# Designing a minibinder against a DUF3791 domain-containing protein

Target sequence: MNEQQQNRVTYIIYCINAFAERYKLSAKQAFAYLQRFKGLVFLDECYEAEHQLSLSDAVDDLSVICKRNGGGLG

Starting binder sequence: MIKKLKKMLTNAQLMLGIAEAFFDDKPELTKNLLDVLFPNAKDLLKLIEKVDSEEAKQIKKEAKETIEKAKKLNKKLQKKMMFYNSN

Here is the predicted structure of the unmutated complex.
Amino acid sequence: MNEQQQNRVTYIIYCINAFAERYKLSAKQAFAYLQRFKGLVFLDECYEAEHQLSLSDAVDDLSVICKRNGGGLG
Amino acid sequence: MIKKLKKMLTNAQLMLGIAEAFFDDKPELTKNLLDVLFPNAKDLLKLIEKVDSEEAKQIKKEAKETIEKAKKLNKKLQKKMMFYNSN
Repeated sequence: MNEQQQNRVTYIIYCINAFAERYKLSAKQAFAYLQRFKGLVFLDECYEAEHQLSLSDAVDDLSVICKRNGGGLG
Repeated sequence: MIKKLKKMLTNAQLMLGIAEAFFDDKPELTKNLLDVLFPNAKDLLKLIEKVDSEEAKQIKKEAKETIEKAKKLNKKLQKKMMFYNSN
């Protein structure tokens, strides 16, 4: 496993934890929501752009994407 | 120490969940997640052995359960990747 693959994994975990903090969820609740409403797919596919943003900006993007896909948060 | 162990356990459980979720569509991401999970879980187990508490025993039980699920997923992943490598 190379350093860039480890950074991608770490970033996804950071975003889940930041999302949980924003909406006062457990990490498991945030993961389930982001998985259900395609937030995790968005992070993986848009990693190159998203990881250059602040975590707050990334959580904003996740909120928008998940709401477009049927989520109730945001 | 217990707070650190709980955080390490939660992150390992997240890695497993994400790895399971992407197994069919993005097996390379699953592979990357498992490659991070196993070393982190080994580190967790080493740190747990330095703590003598009932909470640490519970964390150890959950960590071992997570590792066993990750091993089963890794075996499925290896079978899936073997057909790609044999061609």

## The site

The target is a DUF3791 domain-containing protein from the FCB group, and the sequence shown may be one domain of it. The site is mostly helical. Target Val9, Ile12, Ile13, Ile16, Ala27 and Phe31 form a hydrophobic surface that continues past Gln35 to Leu40 and Val41. Around it lie the target's N-terminal Met1, polar Gln5, Gln6 and Asn17, and charged Arg8, Asp44 and Glu45.

The binder has 87 residues. In the starting design, its helix 1 presents Leu14, Met15, Ile18, Ala21 and Phe22 to the hydrophobic surface, and Lys26 in the following loop reaches the acidic residues. Helix 2 runs from target Asp44 toward the target's N terminus.

Every structure here is predicted, and every outcome is computed from those models rather than measured. Each mutant is built on and compared with the reference, the best design so far, which is initially the starting design. Mutations always refer to the binder.

## The polar rim and the hydrophobic centre

With L29N and N32E, both in helix 2, the modelled interface deteriorates. In the reference, binder Leu29 rests against target Asp44, and binder Asn32 hydrogen-bonds to target Gln5. The mutations remove nonpolar surface and replace a hydrogen-bond donor with an acid. Either could matter, but the mutant cannot be placed reliably on the target.

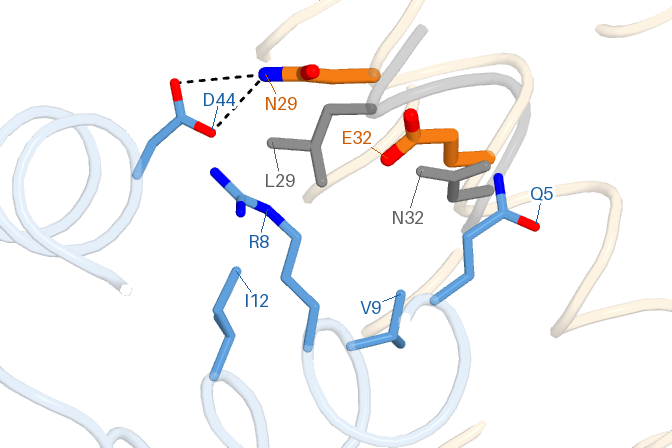
L29N and N32E near target Gln5, Arg8 and Asp44, with old side chains in gray, new ones in orange and target residues in blue. Dashes in these pictures mark polar contacts in a single prediction; the text follows the consensus of the predictions, so the two can differ.

L14P and G17I in helix 1 make the modelled interface deteriorate sharply. Binder Leu14 normally sits among target Ile13, Ile16, Ala27 and Phe31, while binder Gly17 just grazes that Phe31. No trustworthy pose emerges. Proline probably disrupts the helix, and isoleucine may not fit where glycine has no side chain at all.

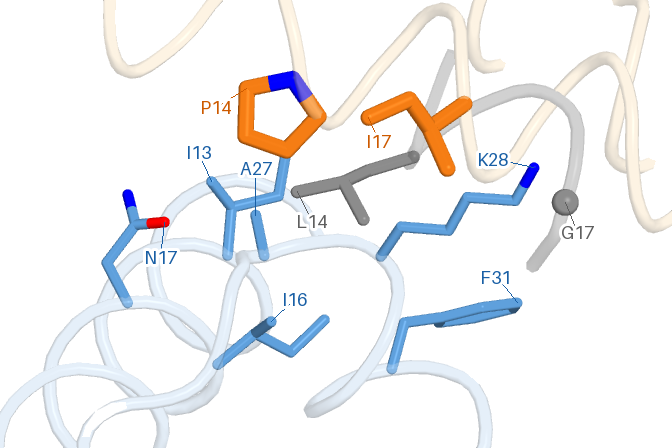
L14P and G17I beside target Ile13, Ile16, Ala27 and Phe31.

Pairing K26W with N32F also brings a large deterioration. In the reference, binder Lys26 forms salt bridges with target Asp44 and Glu45, and binder Asn32 has its hydrogen bond to target Gln5. The aromatic replacements cannot reproduce these polar interactions. That is a plausible cause, although the mutant's placement is too uncertain to confirm it.

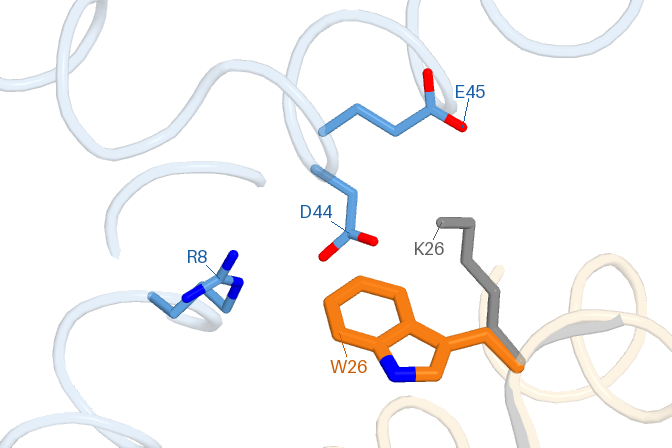
K26W laid onto the reference pose, near target Arg8, Asp44 and Glu45.

With A12L and L33F, the modelled interface improves greatly. Binder Leu33 touches only target Val9, whereas Phe33 also reaches target Ile12 and Ile13. Binder position 12 makes no steady contact before or after. The broader ring covering more hydrophobic surface is therefore the likelier explanation, though the mutations are not tested separately. Both enter the reference.

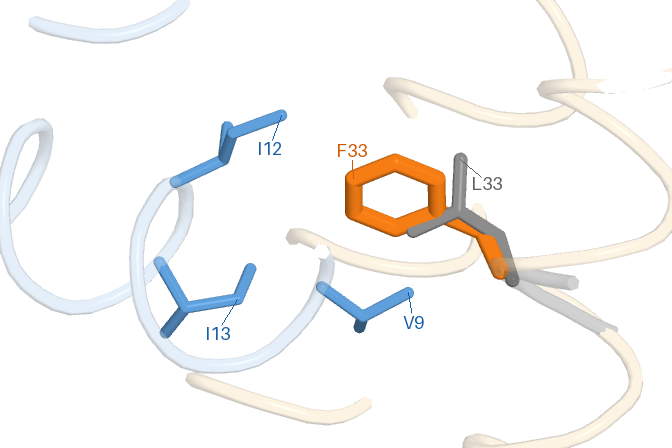
L33F with target Val9, Ile12 and Ile13.

The triple mutant I18T, A21V and L77V improves the modelled interface. Binder Ile18 lies against target Ile16 and Phe31, which the smaller Thr18 only brushes. Meanwhile, binder Val21 adds target Phe31 to the Gln35 contact that alanine makes. Binder position 77, in helix 3, has no steady contact in either form.

Elsewhere, binder Phe22 gains target Asp44, binder Asn32 gains target Met1 but loses its hydrogen bond to Gln5, and binder Lys26 loses its salt bridge to target Glu45. Moving bulk from position 18 to 21 may seat helix 1 better, but the credit cannot be divided. All three mutations are carried forward.

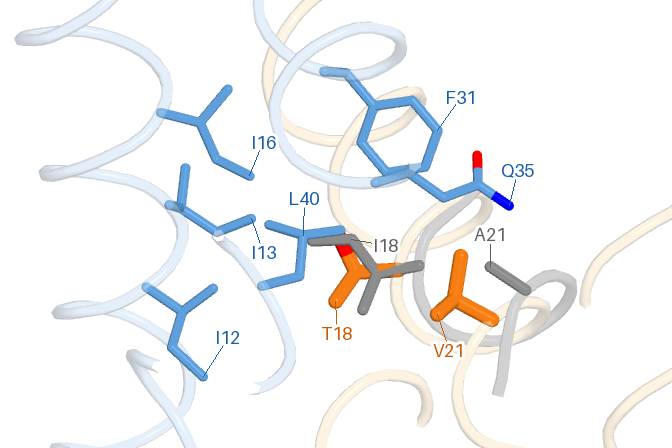
I18T and A21V with target Ile16, Phe31 and Gln35.

## Helix 1 and the target's N-terminal edge

Under T10E and L14F, the modelled interface deteriorates markedly. Binder Glu10 meets target Ala27 more fully than threonine does, and Phe14 keeps leucine's partners while adding target Asn17. Farther away, however, binder Val21, Phe22 and Val36 lose target Phe31, Leu40 and Gln6, respectively. The larger side chains may gain local contact at the expense of the overall fit.

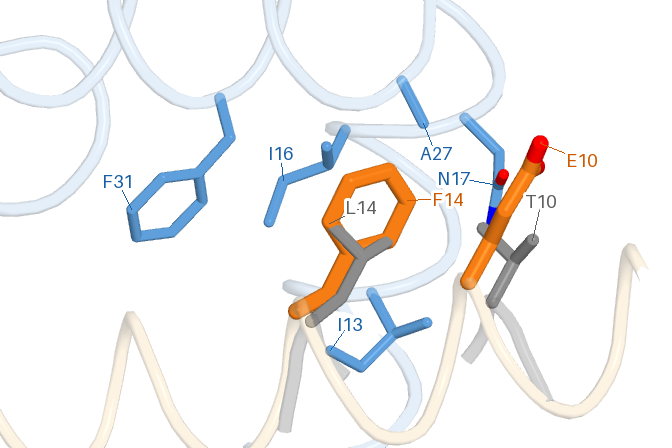
T10E and L14F near target Ile13, Asn17, Ala27 and Phe31.

A steep deterioration follows F22R and V36K. Binder Phe22 covers target Leu40, Val41 and Asp44, while Arg22 offers only a salt bridge to Asp44. Binder Lys36 retains target Val9 but gives up valine's contacts with Met1 and Gln6. An ion pair at the rim seems a poor exchange for the packing lost at these positions.

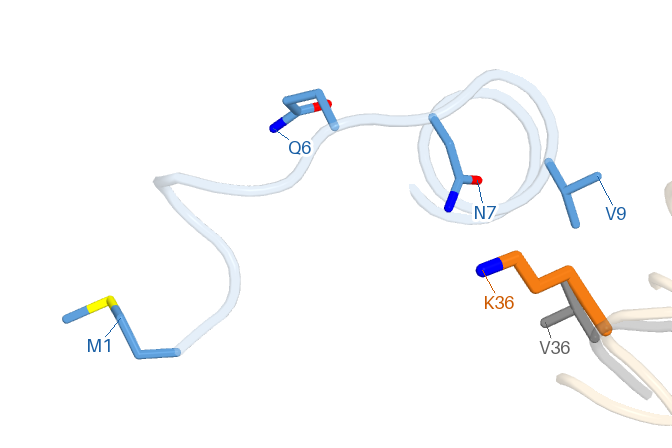
V36K beside target Met1, Gln6 and Val9.

The modelled interface deteriorates with M15I and N32S. Binder Ile15 still touches target Ile13, as methionine does, but nearby binder Asn11 loses its contact with that residue. Binder Ser32 only skims target Met1 and Gln5, against which asparagine packs. Serine may be too short, or the branched isoleucine may alter how helix 1 sits.

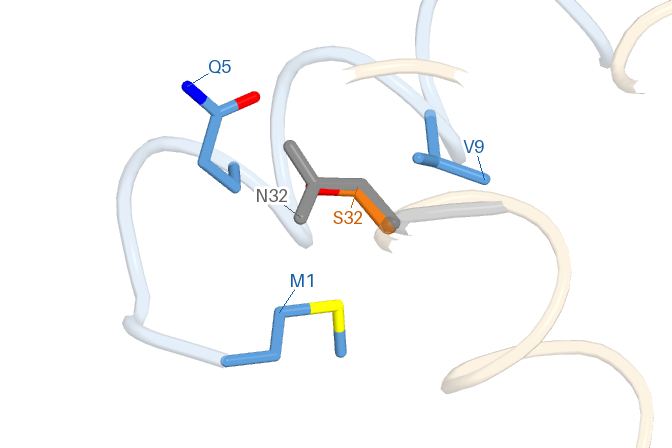
N32S with target Met1, Gln5 and Val9.

Combining L14K with D35N causes the modelled interface to deteriorate severely. The prediction settles on no reliable arrangement, so only the old contacts offer clues. Binder Asp35 touches target Met1, and asparagine is similar in shape. The stronger suspect is Lys14, which would bring a charge into the target's nonpolar patch around Ile16 and Phe31.

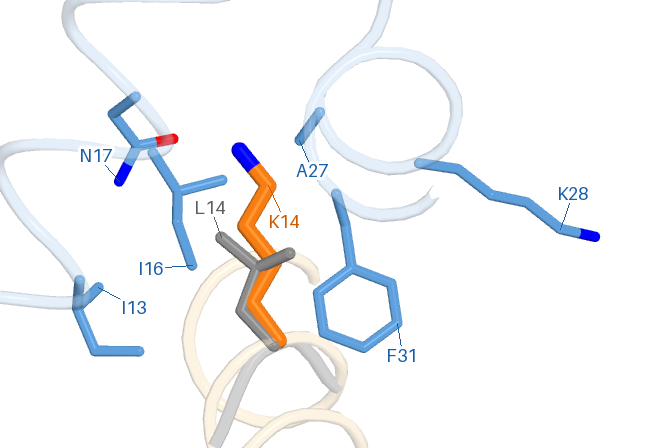
L14K laid onto the reference pose, among target Ile13, Ile16, Ala27 and Phe31.

For L14T with F22A, the deterioration is again large. Binder Thr14 hydrogen-bonds to target Asn17 but loses Phe31. Binder Ala22 touches target Phe31 instead of Leu40, Val41 and Asp44, and the whole binder shifts. Its Glu20 and Val21 now engage target Lys28, while its Lys26 salt bridge and Leu29 contact with target Asp44 disappear. Shrinking both hydrophobic side chains probably removes anchors that hold the original pose.

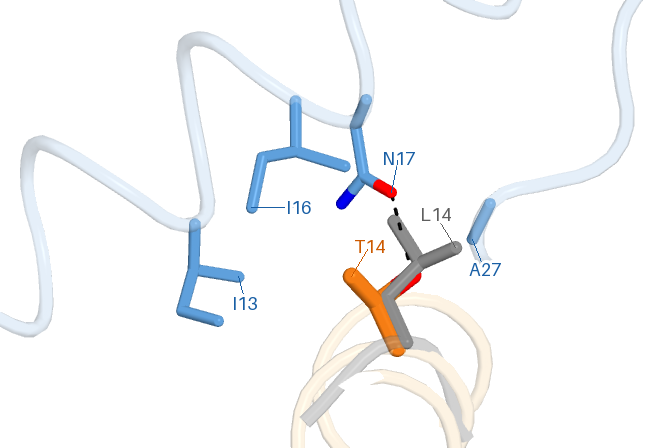
L14T near target Ile13, Ile16, Asn17 and Ala27, with the old binder laid onto the new pose.

When L14F, T18K and V21A come together, the modelled interface deteriorates greatly. In the reference, all three binder positions border target Phe31, and the mutant has no dependable pose to compare. Crowding at 14, a charge facing nonpolar surface at 18 and the loss of valine's reach at 21 could each contribute.

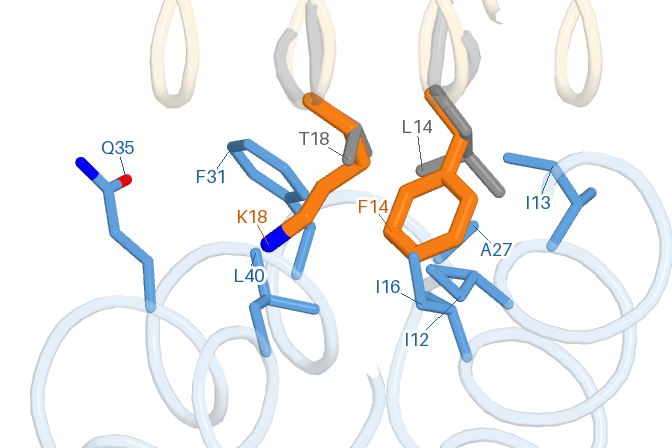
L14F and T18K laid onto the reference pose, near target Ile12, Ile13, Ile16 and Phe31.

## Along the target's first helix

T30A and P39K, both in binder helix 2, improve the modelled interface. Neither threonine nor alanine at 30 contacts the target steadily, nor does Pro39, and Lys39 only brushes target Gln6. Binder Val21 gains target Leu40, while binder Val36 loses target Gln6. These small changes do not clearly explain the result, though removing a proline may steady the helix. Both mutations join the reference.

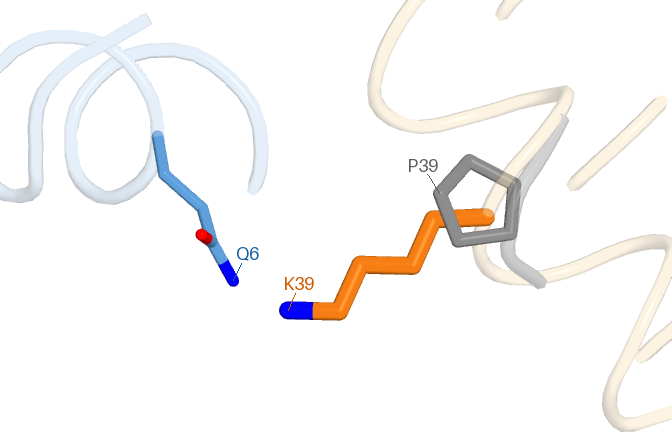
P39K next to target Gln6.

With K7A, N11E and N32H, the modelled interface deteriorates strongly. In the reference, binder Lys7 and Asn11 both hydrogen-bond to target Asn17. Ala7 makes no steady contact, and Glu11 keeps only the packing against target Ile13. Binder His32 gains a hydrogen bond to target Gln5 but leaves Met1. Losing the partners of target Asn17 plausibly outweighs the new bond.

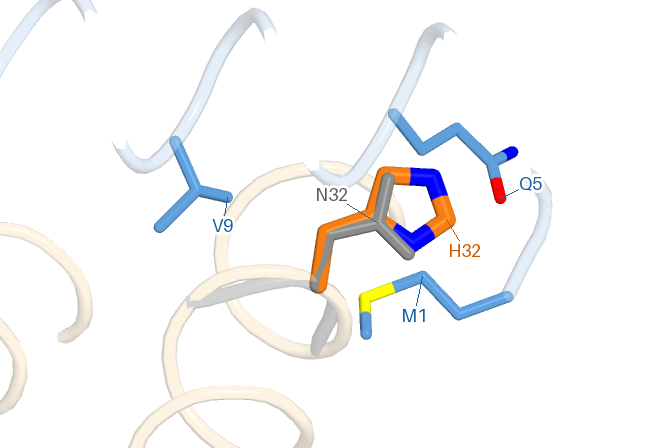
N32H among target Met1, Gln5 and Val9.

T18W plus F33V produces a large deterioration. Binder Trp18 presses against target Val9, Ile12, Ile13 and Phe31, where threonine makes only light contact. Binder Val33 loses target Ile12 and Ile13 and scarcely reaches Val9. Binder Leu14, Val21 and Phe22 also lose target Ile16, Leu40 and Asp44, respectively. Tryptophan thus covers the residues that phenylalanine vacates, but apparently at the cost of its neighbours' fit.

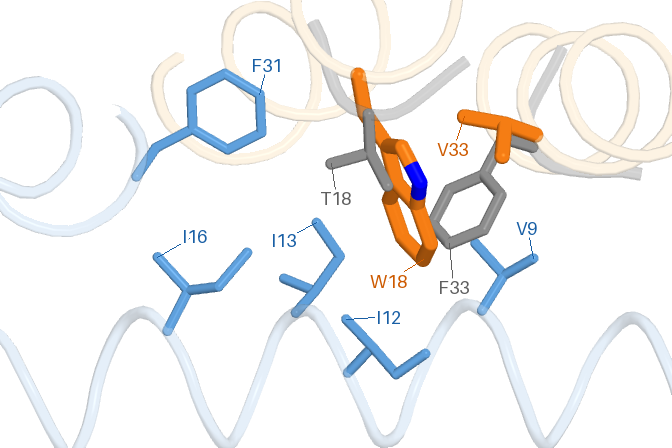
T18W and F33V with target Val9, Ile12, Ile13 and Phe31.

In the mutant carrying L29K and F33V, the modelled interface deteriorates. Of phenylalanine's partners, binder Val33 keeps only target Val9. Binder Lys29 adds a salt bridge to leucine's contact with target Asp44, but sits near the like charge of target Arg8, and binder Lys26 stops packing against Asp44. Binder Val21 and Phe22 both lose target Leu40. Reduced hydrophobic cover and repulsion may together outweigh the new ion pair.

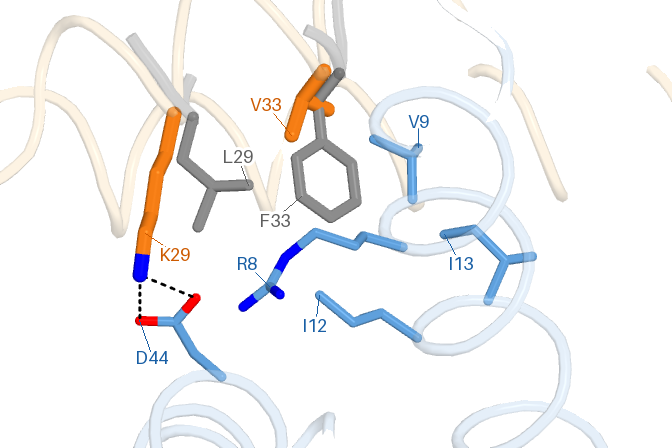
L29K and F33V near target Arg8, Val9, Ile12, Ile13 and Asp44.

L14Y and M15F likewise make the modelled interface deteriorate. Both rings keep the old contacts, with binder Tyr14 adding target Asn17 and binder Phe15 adding target Val9. Yet binder Val21 and Phe22 lose target Leu40, and binder Asn32 loses target Gln5. As with T10E and L14F, extra bulk here seems to loosen the far end of helix 1.

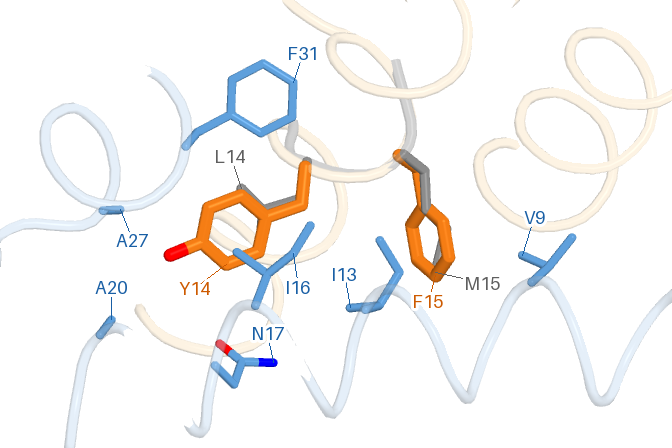
L14Y and M15F beside target Val9, Ile13, Asn17 and Phe31.

## The target's Leu40 and Val9 patches

After K7E and F22M, the modelled interface deteriorates. Binder Glu7 loses lysine's hydrogen bond to target Asn17. Binder Met22 keeps target Asp44 but not Leu40 or Val41, and binder Val21 also slips off target Leu40. Flexible methionine may be unable to match the ring's broad face, although the lost hydrogen bond could matter too.

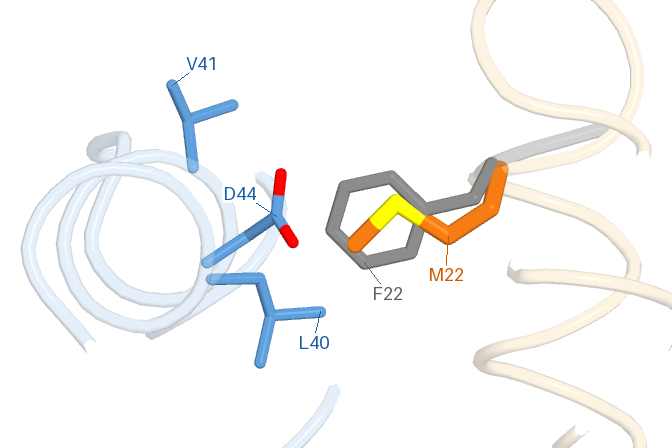
F22M with target Leu40, Val41 and Asp44.

F22L with D35E leads to a pronounced deterioration. Binder Glu35 touches target Met1 just as aspartate does, but Leu22 holds none of phenylalanine's contacts, and binder Val21 loses target Leu40. This points toward position 22, where hydrophobicity without the ring's reach and shape appears insufficient.

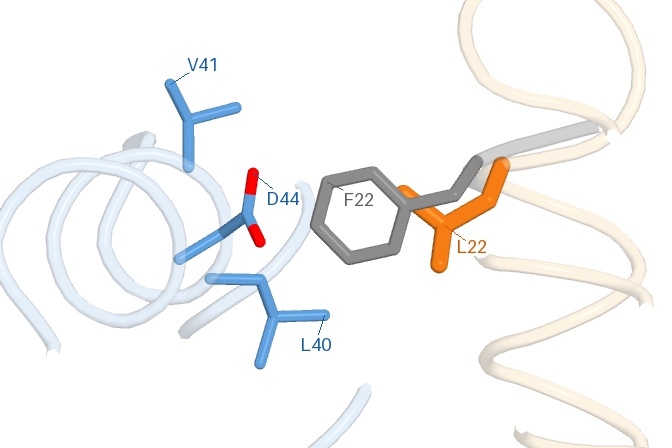
F22L beside target Leu40, Val41 and Asp44.

With F33W and K79E, the modelled interface deteriorates. Binder Trp33 meets the same target Val9, Ile12 and Ile13 as phenylalanine, and position 79 in helix 3 has no steady contact either way. Binder Met15 gains target Val9, and binder Asn32 regains its hydrogen bond to target Gln5. However, binder Phe22 loses target Leu40, and binder Lys26 and Leu29 stop packing against target Asp44. The larger ring may tilt the binder, though an effect of the charge reversal cannot be excluded.

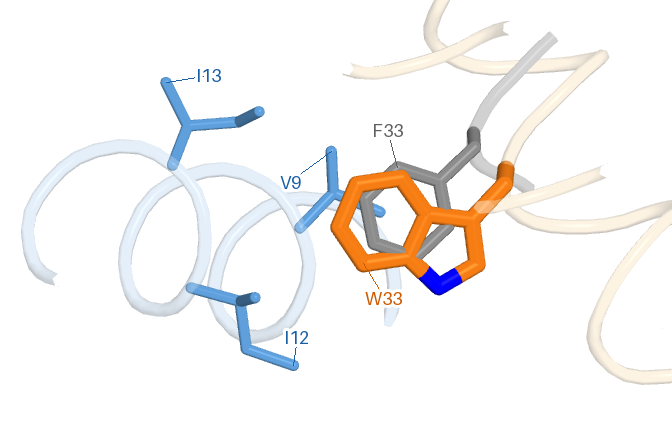
F33W with target Val9, Ile12 and Ile13.

## The whole interface

The best design carries A12L, I18T, A21V, T30A, L33F, P39K and L77V. Its modelled interface improves greatly on that of the starting design and is predicted with confidence.

Final binder sequence: MIKKLKKMLTNLQLMLGTAEVFFDDKPELAKNFLDVLFKNAKDLLKLIEKVDSEEAKQIKKEAKETIEKAKKLNKKVQKKMMFYNSN

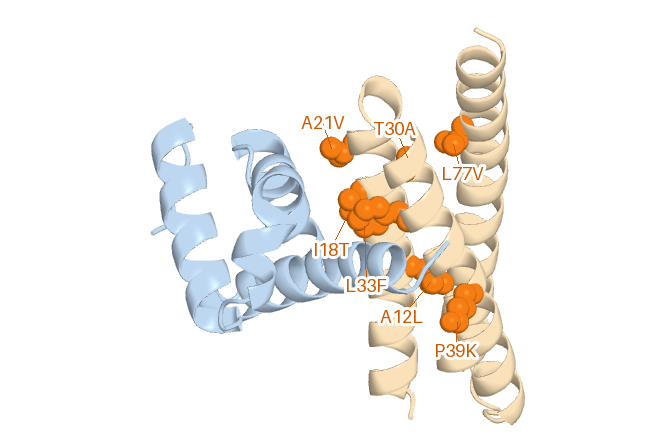
The final complex, with the target in pale blue, the binder in pale orange and side chains that differ from the start as orange spheres.

## What the target wants from a binder

Because every mutant combines mutations, preferences at individual positions are inferences. The predictions favor a hydrophobic core of closely fitted side chains. Binder Leu14 fits among target Ile13, Ile16, Ala27 and Phe31. Binder Phe22 covers target Leu40 and Val41, and binder Phe33 spans target Val9, Ile12 and Ile13. The binder's Met15, Val21 and Val36 extend this surface, with a small Thr18 accommodated within it.

At the rim, the predictions favor matched polar partners: binder Lys7 and Asn11 for target Asn17, binder Lys26 for target Asp44, and binder Asn32 beside target Met1 and Gln5. They also favor keeping binder Leu29, and possibly a helix 2 without proline at 39.

The models disfavor mutants with charges at binder positions 14, 18, 22 or 36, proline at 14, or aromatic bulk at 14 or 18, as well as every tested replacement of Phe22 or Phe33. A new local contact or salt bridge seldom helps the modelled interface if it pulls the binder away from target Leu40 and Asp44.